# Substitutions in a nanobody against a TetR/AcrR family regulator

The target is a TetR/AcrR family transcriptional regulator from Actinomycetes.

Target sequence: MSLREQKKLETRQAISSVATRLFIRHGFDQVTIADVAEAARVAKMTVTNHFSRKEDLVFDIRNDFVDWPANLVRAAPEIPALVAVRDGCFAELDKAGPMLGFADVSFVRMVRQSERLTSALRDMHVDREIQLAAALYDRHPDRDLLARTAGAHLTSVLRLLLADVWQLTWQDVKRDELVKQIRDSAAVAFGQLEPALGDF

Starting nanobody, numbered sequentially along the chain: QLQLVETGGGLVKPGGSLRLSCVVSGFTISAYVMAWVRQAPGKELEWVSDIIVPSNITYYADSVKGRFTISTDNAKNTLYLQMSSLKPEDTAVYYCARLEYVNFMPKAYWGQGTQVTVSS

Modelled complex:
Amino acid sequence: MSLREQKKLETRQAISSVATRLFIRHGFDQVTIADVAEAARVAKMTVTNHFSRKEDLVFDIRNDFVDWPANLVRAAPEIPALVAVRDGCFAELDKAGPMLGFADVSFVRMVRQSERLTSALRDMHVDREIQLAAALYDRHPDRDLLARTAGAHLTSVLRLLLADVWQLTWQDVKRDELVKQIRDSAAVAFGQLEPALGDF
Amino acid sequence: QLQLVETGGGLVKPGGSLRLSCVVSGFTISAYVMAWVRQAPGKELEWVSDIIVPSNITYYADSVKGRFTISTDNAKNTLYLQMSSLKPEDTAVYYCARLEYVNFMPKAYWGQGTQVTVSS
């Protein structure tokens, strides 16, 4: 990464951090792009150059989030897709990472209180399914329906696990116990999919 | 490359005052959200206060509101925490941090901390 690219990323992250702090304090719907620009002491155009939509100030890792399951499958072409996704899920659990939705309770509260953010998160889950189905199709181009249904099944597990992470976070369940509960749920859910997906 | 160095801790009686300082190098605080966090013995980290430095917008935990004041001197690249009406419950290691929200989580670049002890 070049020095210019590194500084651009730092500016983007600073604006996102200012915005998220304002959103957590005042509510997402109550804070405008102009308010963010003023609080960060940058021009409004600087904010819109870094973020196409207001929701992107919150979901700053949208592209990584959306591509994550597809990338797990692409990185491990020699193993079944279910195994690639399951192993990635358990690795993400071990670090309590964002790809399974591990988040601060203030972040969870902020998103739950906004229909725009809830809708954006739902769209991100749909985009995950689309990207995963494409990666599975690339593996097995003669099996289009199976690629689409496998993608739907796997991302449905990921979506439900994320929902459970957020619910337990909302309930103030401690991280160690939360991770244990999600690990148990993931083992059951992927186990249910094994007969359906096989070696796909 | 990033350094945050906290000073100003010490032993103080209940009701007393201290001013913590955090001298920053490796980045300019004027663009960022800066924070004070603390860790009491045997307890988890607790956010005390933060400041959106560019606009000087401040926030405080309920436990310290009205007693602590966060501020900056941007020319010296320094963050401050003025603490007054100190209580034994304020005993902790206090850390200066640059606060970001990355990957749905608060992420902080920390200093080494300074000990504040409030006792009779």

All structures and outcomes here are computed predictions, and none has been confirmed by experiment.

## D50->E, S55->M, Y59->Q, E100->Y

In the binder's CDR2, D50 forms a salt bridge with target R21, S55 hydrogen-bonds to the backbone of target A39, and Y59 lies against target R21 and R25. E100 in CDR3 only grazes target S17. Predicted engagement of the target wanes sharply, so we keep the starting design.

No reliable pose emerges. Disturbing several CDR2 contacts together is a plausible cause, but no single substitution can be blamed.

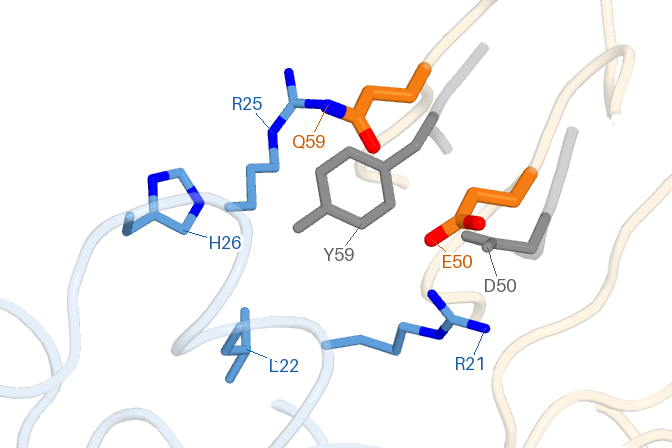
Binder Y59->Q and D50->E near target R21, R25 and H26, with old side chains gray, new ones orange and target residues blue. These views use one predicted model apiece and draw its polar contacts as dashes; a bond that most other predictions lack is treated as absent in the text.

## E100->R, N103->G, M105->Q

Along CDR3, E100 skims target S17, N103 rests on target I61 and P98, and M105 covers target F102 and A103. The predicted effect on binding is favorable, and this variant becomes the best design so far.

R100 now hydrogen-bonds to target Q13, the G103 backbone to target D60, and Q105 to the target backbone at A96 and F102. These polar contacts may outweigh the lost packing, though their contributions cannot be separated.

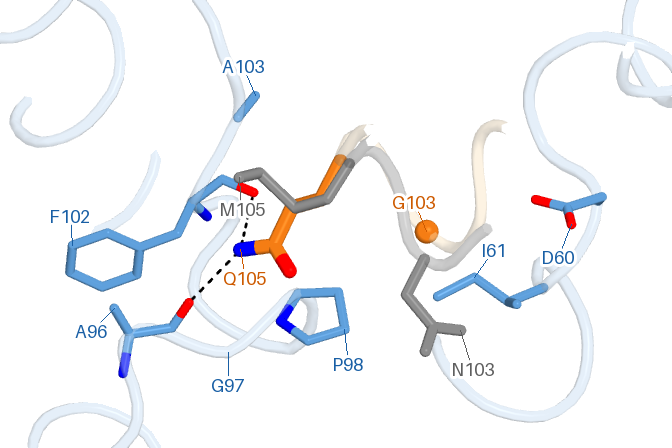
Binder M105->Q and N103->G near target D60, I61, A96 and F102.

## V33->I, R100->T, Q105->F

V33 in CDR1 touches target V18, while binder R100 and Q105 make the hydrogen bonds just described. Modelled binding is on par with that of the best design so far, so we leave these substitutions behind.

I33 reaches target S17 and R21, T100 loses the bond to target Q13, and F105 spreads over target F102, A103 and D104. Added packing may offset the missing hydrogen bonds.

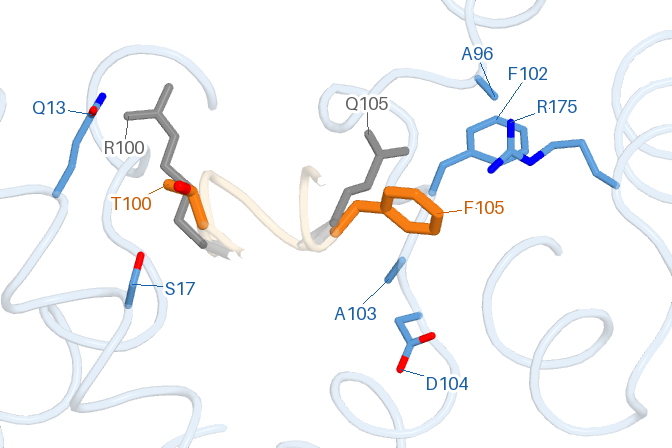
Binder Q105->F and R100->T near target Q13, S17, F102 and D104.

## S55->F, Y59->N, V102->K, P106->Q

In CDR2, S55 bonds to the backbone of target A39, and Y59 leans on target R21 and R25. In CDR3, V102 brushes target D60 and I61, and P106 meets target D104. Predicted binding goes down steeply, and the variant is dropped.

The binder cannot be placed with confidence. As in the first variant, both CDR2 hydroxyl groups and the tyrosine ring are gone, which suggests that S55, Y59 or both matter.

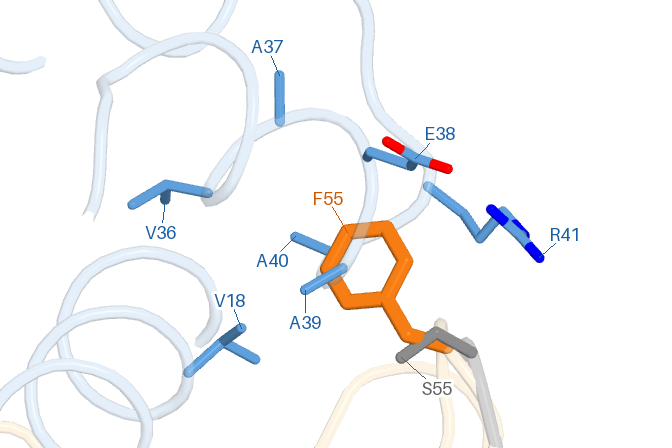
Binder S55->F, laid onto the earlier design's pose, near target A39, A40 and R41.

## Y32->K, S55->W, R100->D, G103->W

Y32 in CDR1 contacts target A14, and binder S55, R100 and G103 hydrogen-bond to target A39, Q13 and D60, respectively. If you make these substitutions, computed binding goes far down, so none is kept.

There is no dependable pose to inspect. Tryptophans in place of two small residues could crowd the interface.

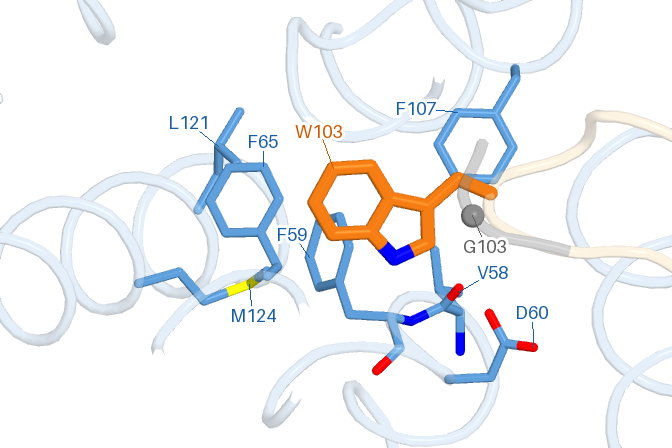
Binder G103->W, laid onto the earlier design's pose, near target F59, D60 and F65.

## A31->P, R100->D, G103->N, Q105->M

A31 in CDR1 sits at the edge of target A14 and V18, while binder R100, G103 and Q105 hydrogen-bond to the target as before. Predicted engagement persists essentially unchanged, and the best design so far stands.

P31 stays peripheral, D100 grazes target S17, and binder N103 and M105 recover their original packing. Binder V33 also picks up target R21. Largely undoing the earlier CDR3 changes costs little here, so their hydrogen bonds appear dispensable.

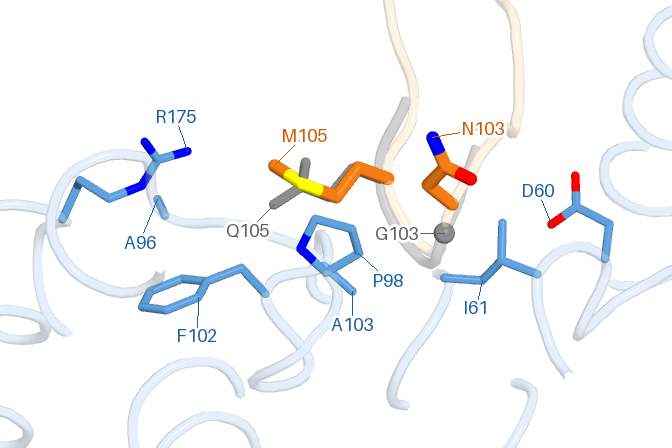
Binder Q105->M and G103->N near target I61, P98, F102 and A103.

## V33->Q, P54->Q, R100->E, F104->R

Binder V33 touches target V18, P54 in CDR2 meets target A40 and R41, and R100 bonds to target Q13. F104 in CDR3 nestles among target F59, F65, G101, A103 and F107. The modelled effect on binding is severely detrimental, and we discard the variant.

No convincing complex is predicted. Burying arginine in an aromatic pocket is probably costly, although the other substitutions may contribute.

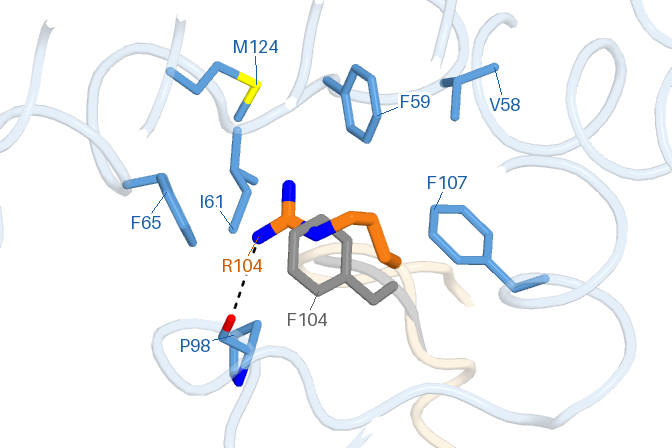
Binder F104->R near target F59, F65 and F107.

## V33->Y, F104->I

Binder V33 lies against target V18, and binder F104 fills the aromatic pocket. Predicted binding is far worse than that of the best design so far, which we retain.

Again the pose is uncertain. Isoleucine is hydrophobic but may lack the reach and flat face of phenylalanine, and tyrosine may be too large at position 33.

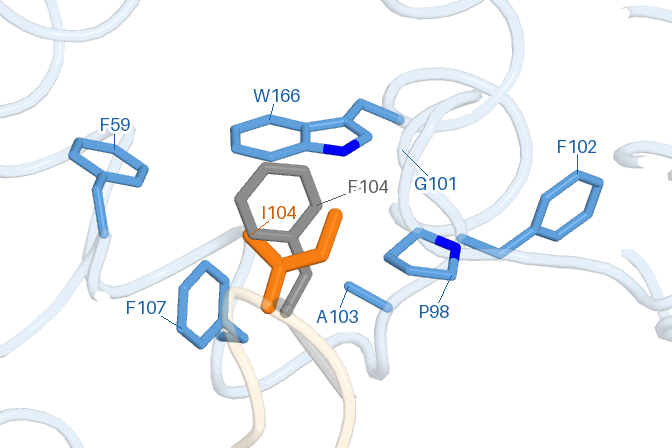
Binder F104->I near target F59, P98, A103 and F107.

## V33->I, P54->A

Binder V33 contacts target V18, and binder P54 rests on target A40 and R41, where a helix ends. Expected binding goes up, and both substitutions are carried forward.

I33 shifts to target S17 and R21, A54 keeps target R41, and binder Y101 gains packing against target S17. The longer side chain at 33 may fit this helix better, or losing proline may relax CDR2. V33->I also appeared in a neutral variant, so it cannot simply take the credit.

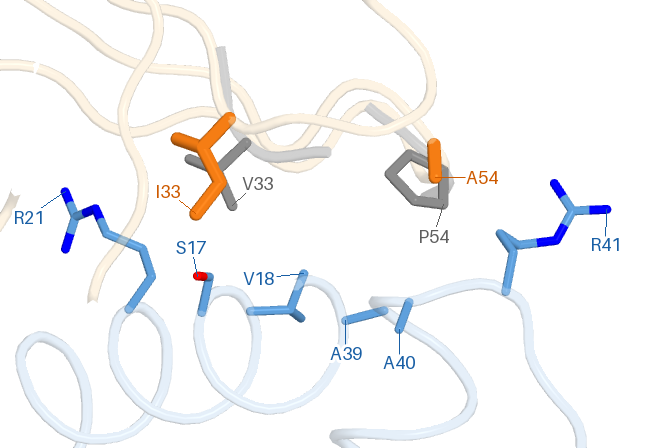
Binder P54->A and V33->I near target S17, V18, R21 and R41.

## L99->V, V102->I, K107->V, A108->L

Of these CDR3 residues, V102 lightly touches target D60 and I61, and the others make no lasting contact. With these substitutions, predicted binding to the target goes up, giving a new best design so far.

I102 now rests on target Q13, R100 reaches target A14, and binder F104 gains a backbone hydrogen bond with target D104. V99, V107 and L108 still make no lasting contact, so any contribution from them is presumably indirect, perhaps through loop shape.

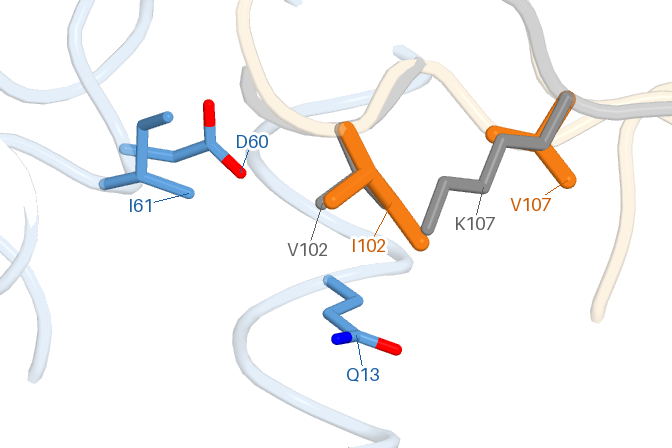
Binder V102->I and K107->V, shown with target Q13, D60 and I61.

## I57->L, F104->V

I57 in CDR2 touches target A39, and binder F104 occupies the aromatic pocket. Computed engagement wanes markedly, and neither substitution is adopted.

L57 preserves the contact with target A39. V104 meets target P98, A103 and F107 but no longer reaches target F59 or F65, and its backbone bond is gone. An underfilled pocket is the likeliest explanation.

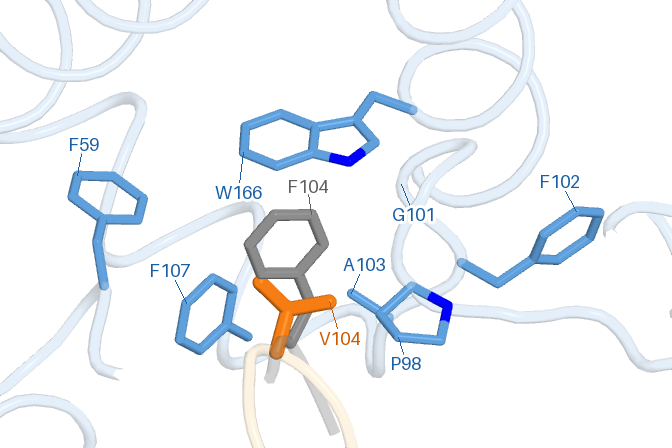
Binder F104->V near target F59, P98, A103 and F107.

## N56->G, V99->L, R100->D

Binder N56 in CDR2 and V99 have no consistent partner, while R100 lies along target Q13 and A14. The predicted effect on binding is detrimental, so the variant is set aside.

G56 makes no contact, L99 skims target R21, and D100 only grazes target S17. Losing arginine's packing may matter, but R100->D was tolerated in an earlier combination, so either its cost depends on context or the other substitutions are responsible.

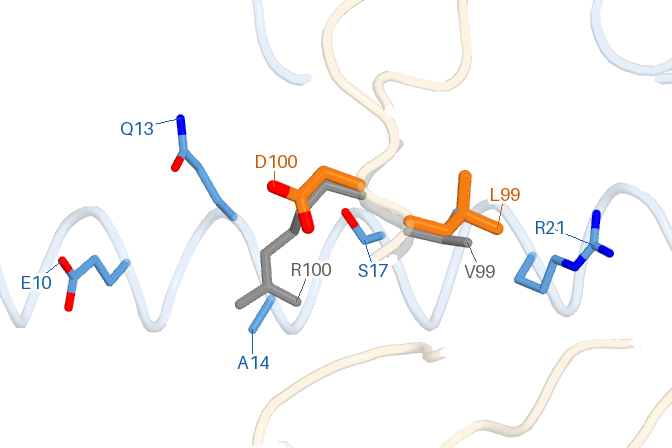
Binder R100->D and V99->L near target Q13, A14, S17 and R21.

## I52->M, R100->L, I102->Y, G103->W

I52 in CDR2 sits on target V18 and L22. Binder R100 and I102 both contact target Q13, and G103 bonds to target D60. Modelled binding is much worse than that of the best design so far, which stays.

M52 keeps its partners and adds target R21, while L100 and Y102 make only glancing contact. W103 pushes in against target F59 and F65, which binder F104 loses. Tryptophan seems to compete with its neighbor for the pocket, so its extensive packing need not be a net gain.

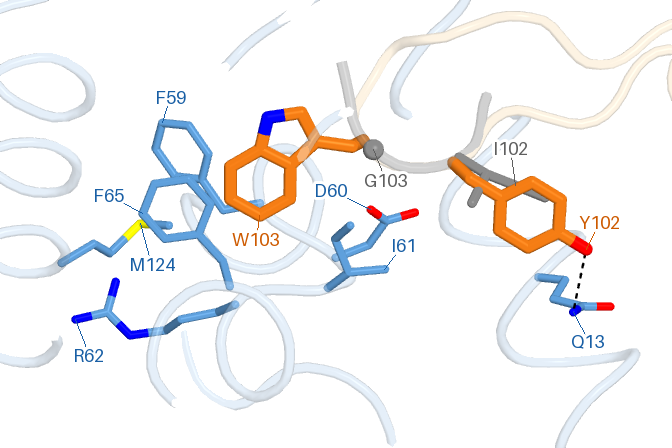
Binder G103->W and I102->Y near target F59, D60, F65 and M124.

## I33->F, A54->I, Y101->T, F104->Y

Binder I33 touches target S17 and R21, and A54 touches target R41. In CDR3, Y101 lies along target S17, T20, R21 and I24, and F104 holds the pocket. Predicted binding plunges, and nothing is carried forward.

Without a trustworthy pose, the cause is open. Threonine probably covers less of the helix than tyrosine does, and a hydroxyl at 104 may be hard to bury.

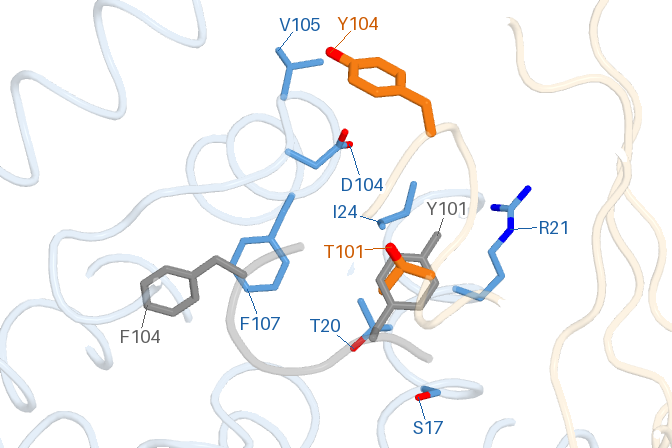
Binder F104->Y and Y101->T, laid onto the earlier design's pose, near target S17, T20, I24 and F107.

## I57->T, I102->S, G103->D, Q105->Y

Binder I57 contacts target A39, I102 meets target Q13, G103 bonds to target D60, and Q105 rests on target A103 and D104. If you make these substitutions, expected binding goes down sharply, so they are not kept.

T57 loses its contact, and D103 puts a negative charge beside target D60. S102 hydrogen-bonds to target D60 and Y105 to target R175, but repulsion and lost packing probably outweigh those gains.

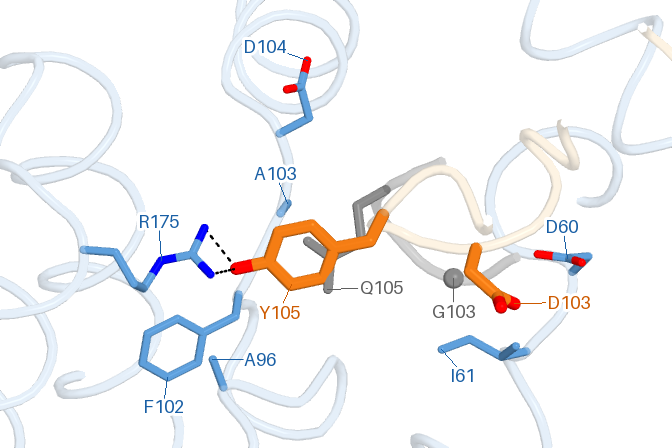
Binder Q105->Y and G103->D near target D60, F102, A103 and R175.

## The final design and what the target wants

The best design overall carries V33->I, P54->A, L99->V, E100->R, V102->I, N103->G, M105->Q, K107->V and A108->L. It is predicted to bind far better than the start, with a confidently modelled interface.

Final sequence: QLQLVETGGGLVKPGGSLRLSCVVSGFTISAYIMAWVRQAPGKELEWVSDIIVASNITYYADSVKGRFTISTDNAKNTLYLQMSSLKPEDTAVYYCARVRYIGFQPVLYWGQGTQVTVSS

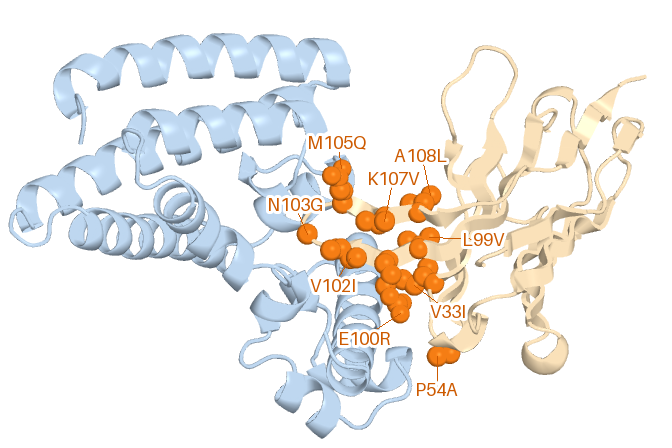
The final complex, with the target pale blue, the binder pale orange and side chains that differ from the start as orange spheres.

The predictions most clearly favor phenylalanine at binder position 104, seated among target F59, F65 and F107. Every variant replacing it fares far worse, although each carries other substitutions too. Beside it, position 103 accepts glycine or asparagine, and 105 accepts glutamine, methionine or phenylalanine.

Along the target helix from Q13 to R25, the favored binder offers aromatic Y101 and Y59, aliphatic I33, I52 and I102, a long R100, and acidic D50 paired with target R21. Near target A39 and R41, it uses small A54, hydrogen-bonding S55 and hydrophobic I57.

Judging from substitutions made in groups, the predictions favor avoiding tryptophan or a negative charge at binder position 103, bulky residues at 54 and 55, aromatic residues at 33, and loss of the rings at 59, 101 and especially 104.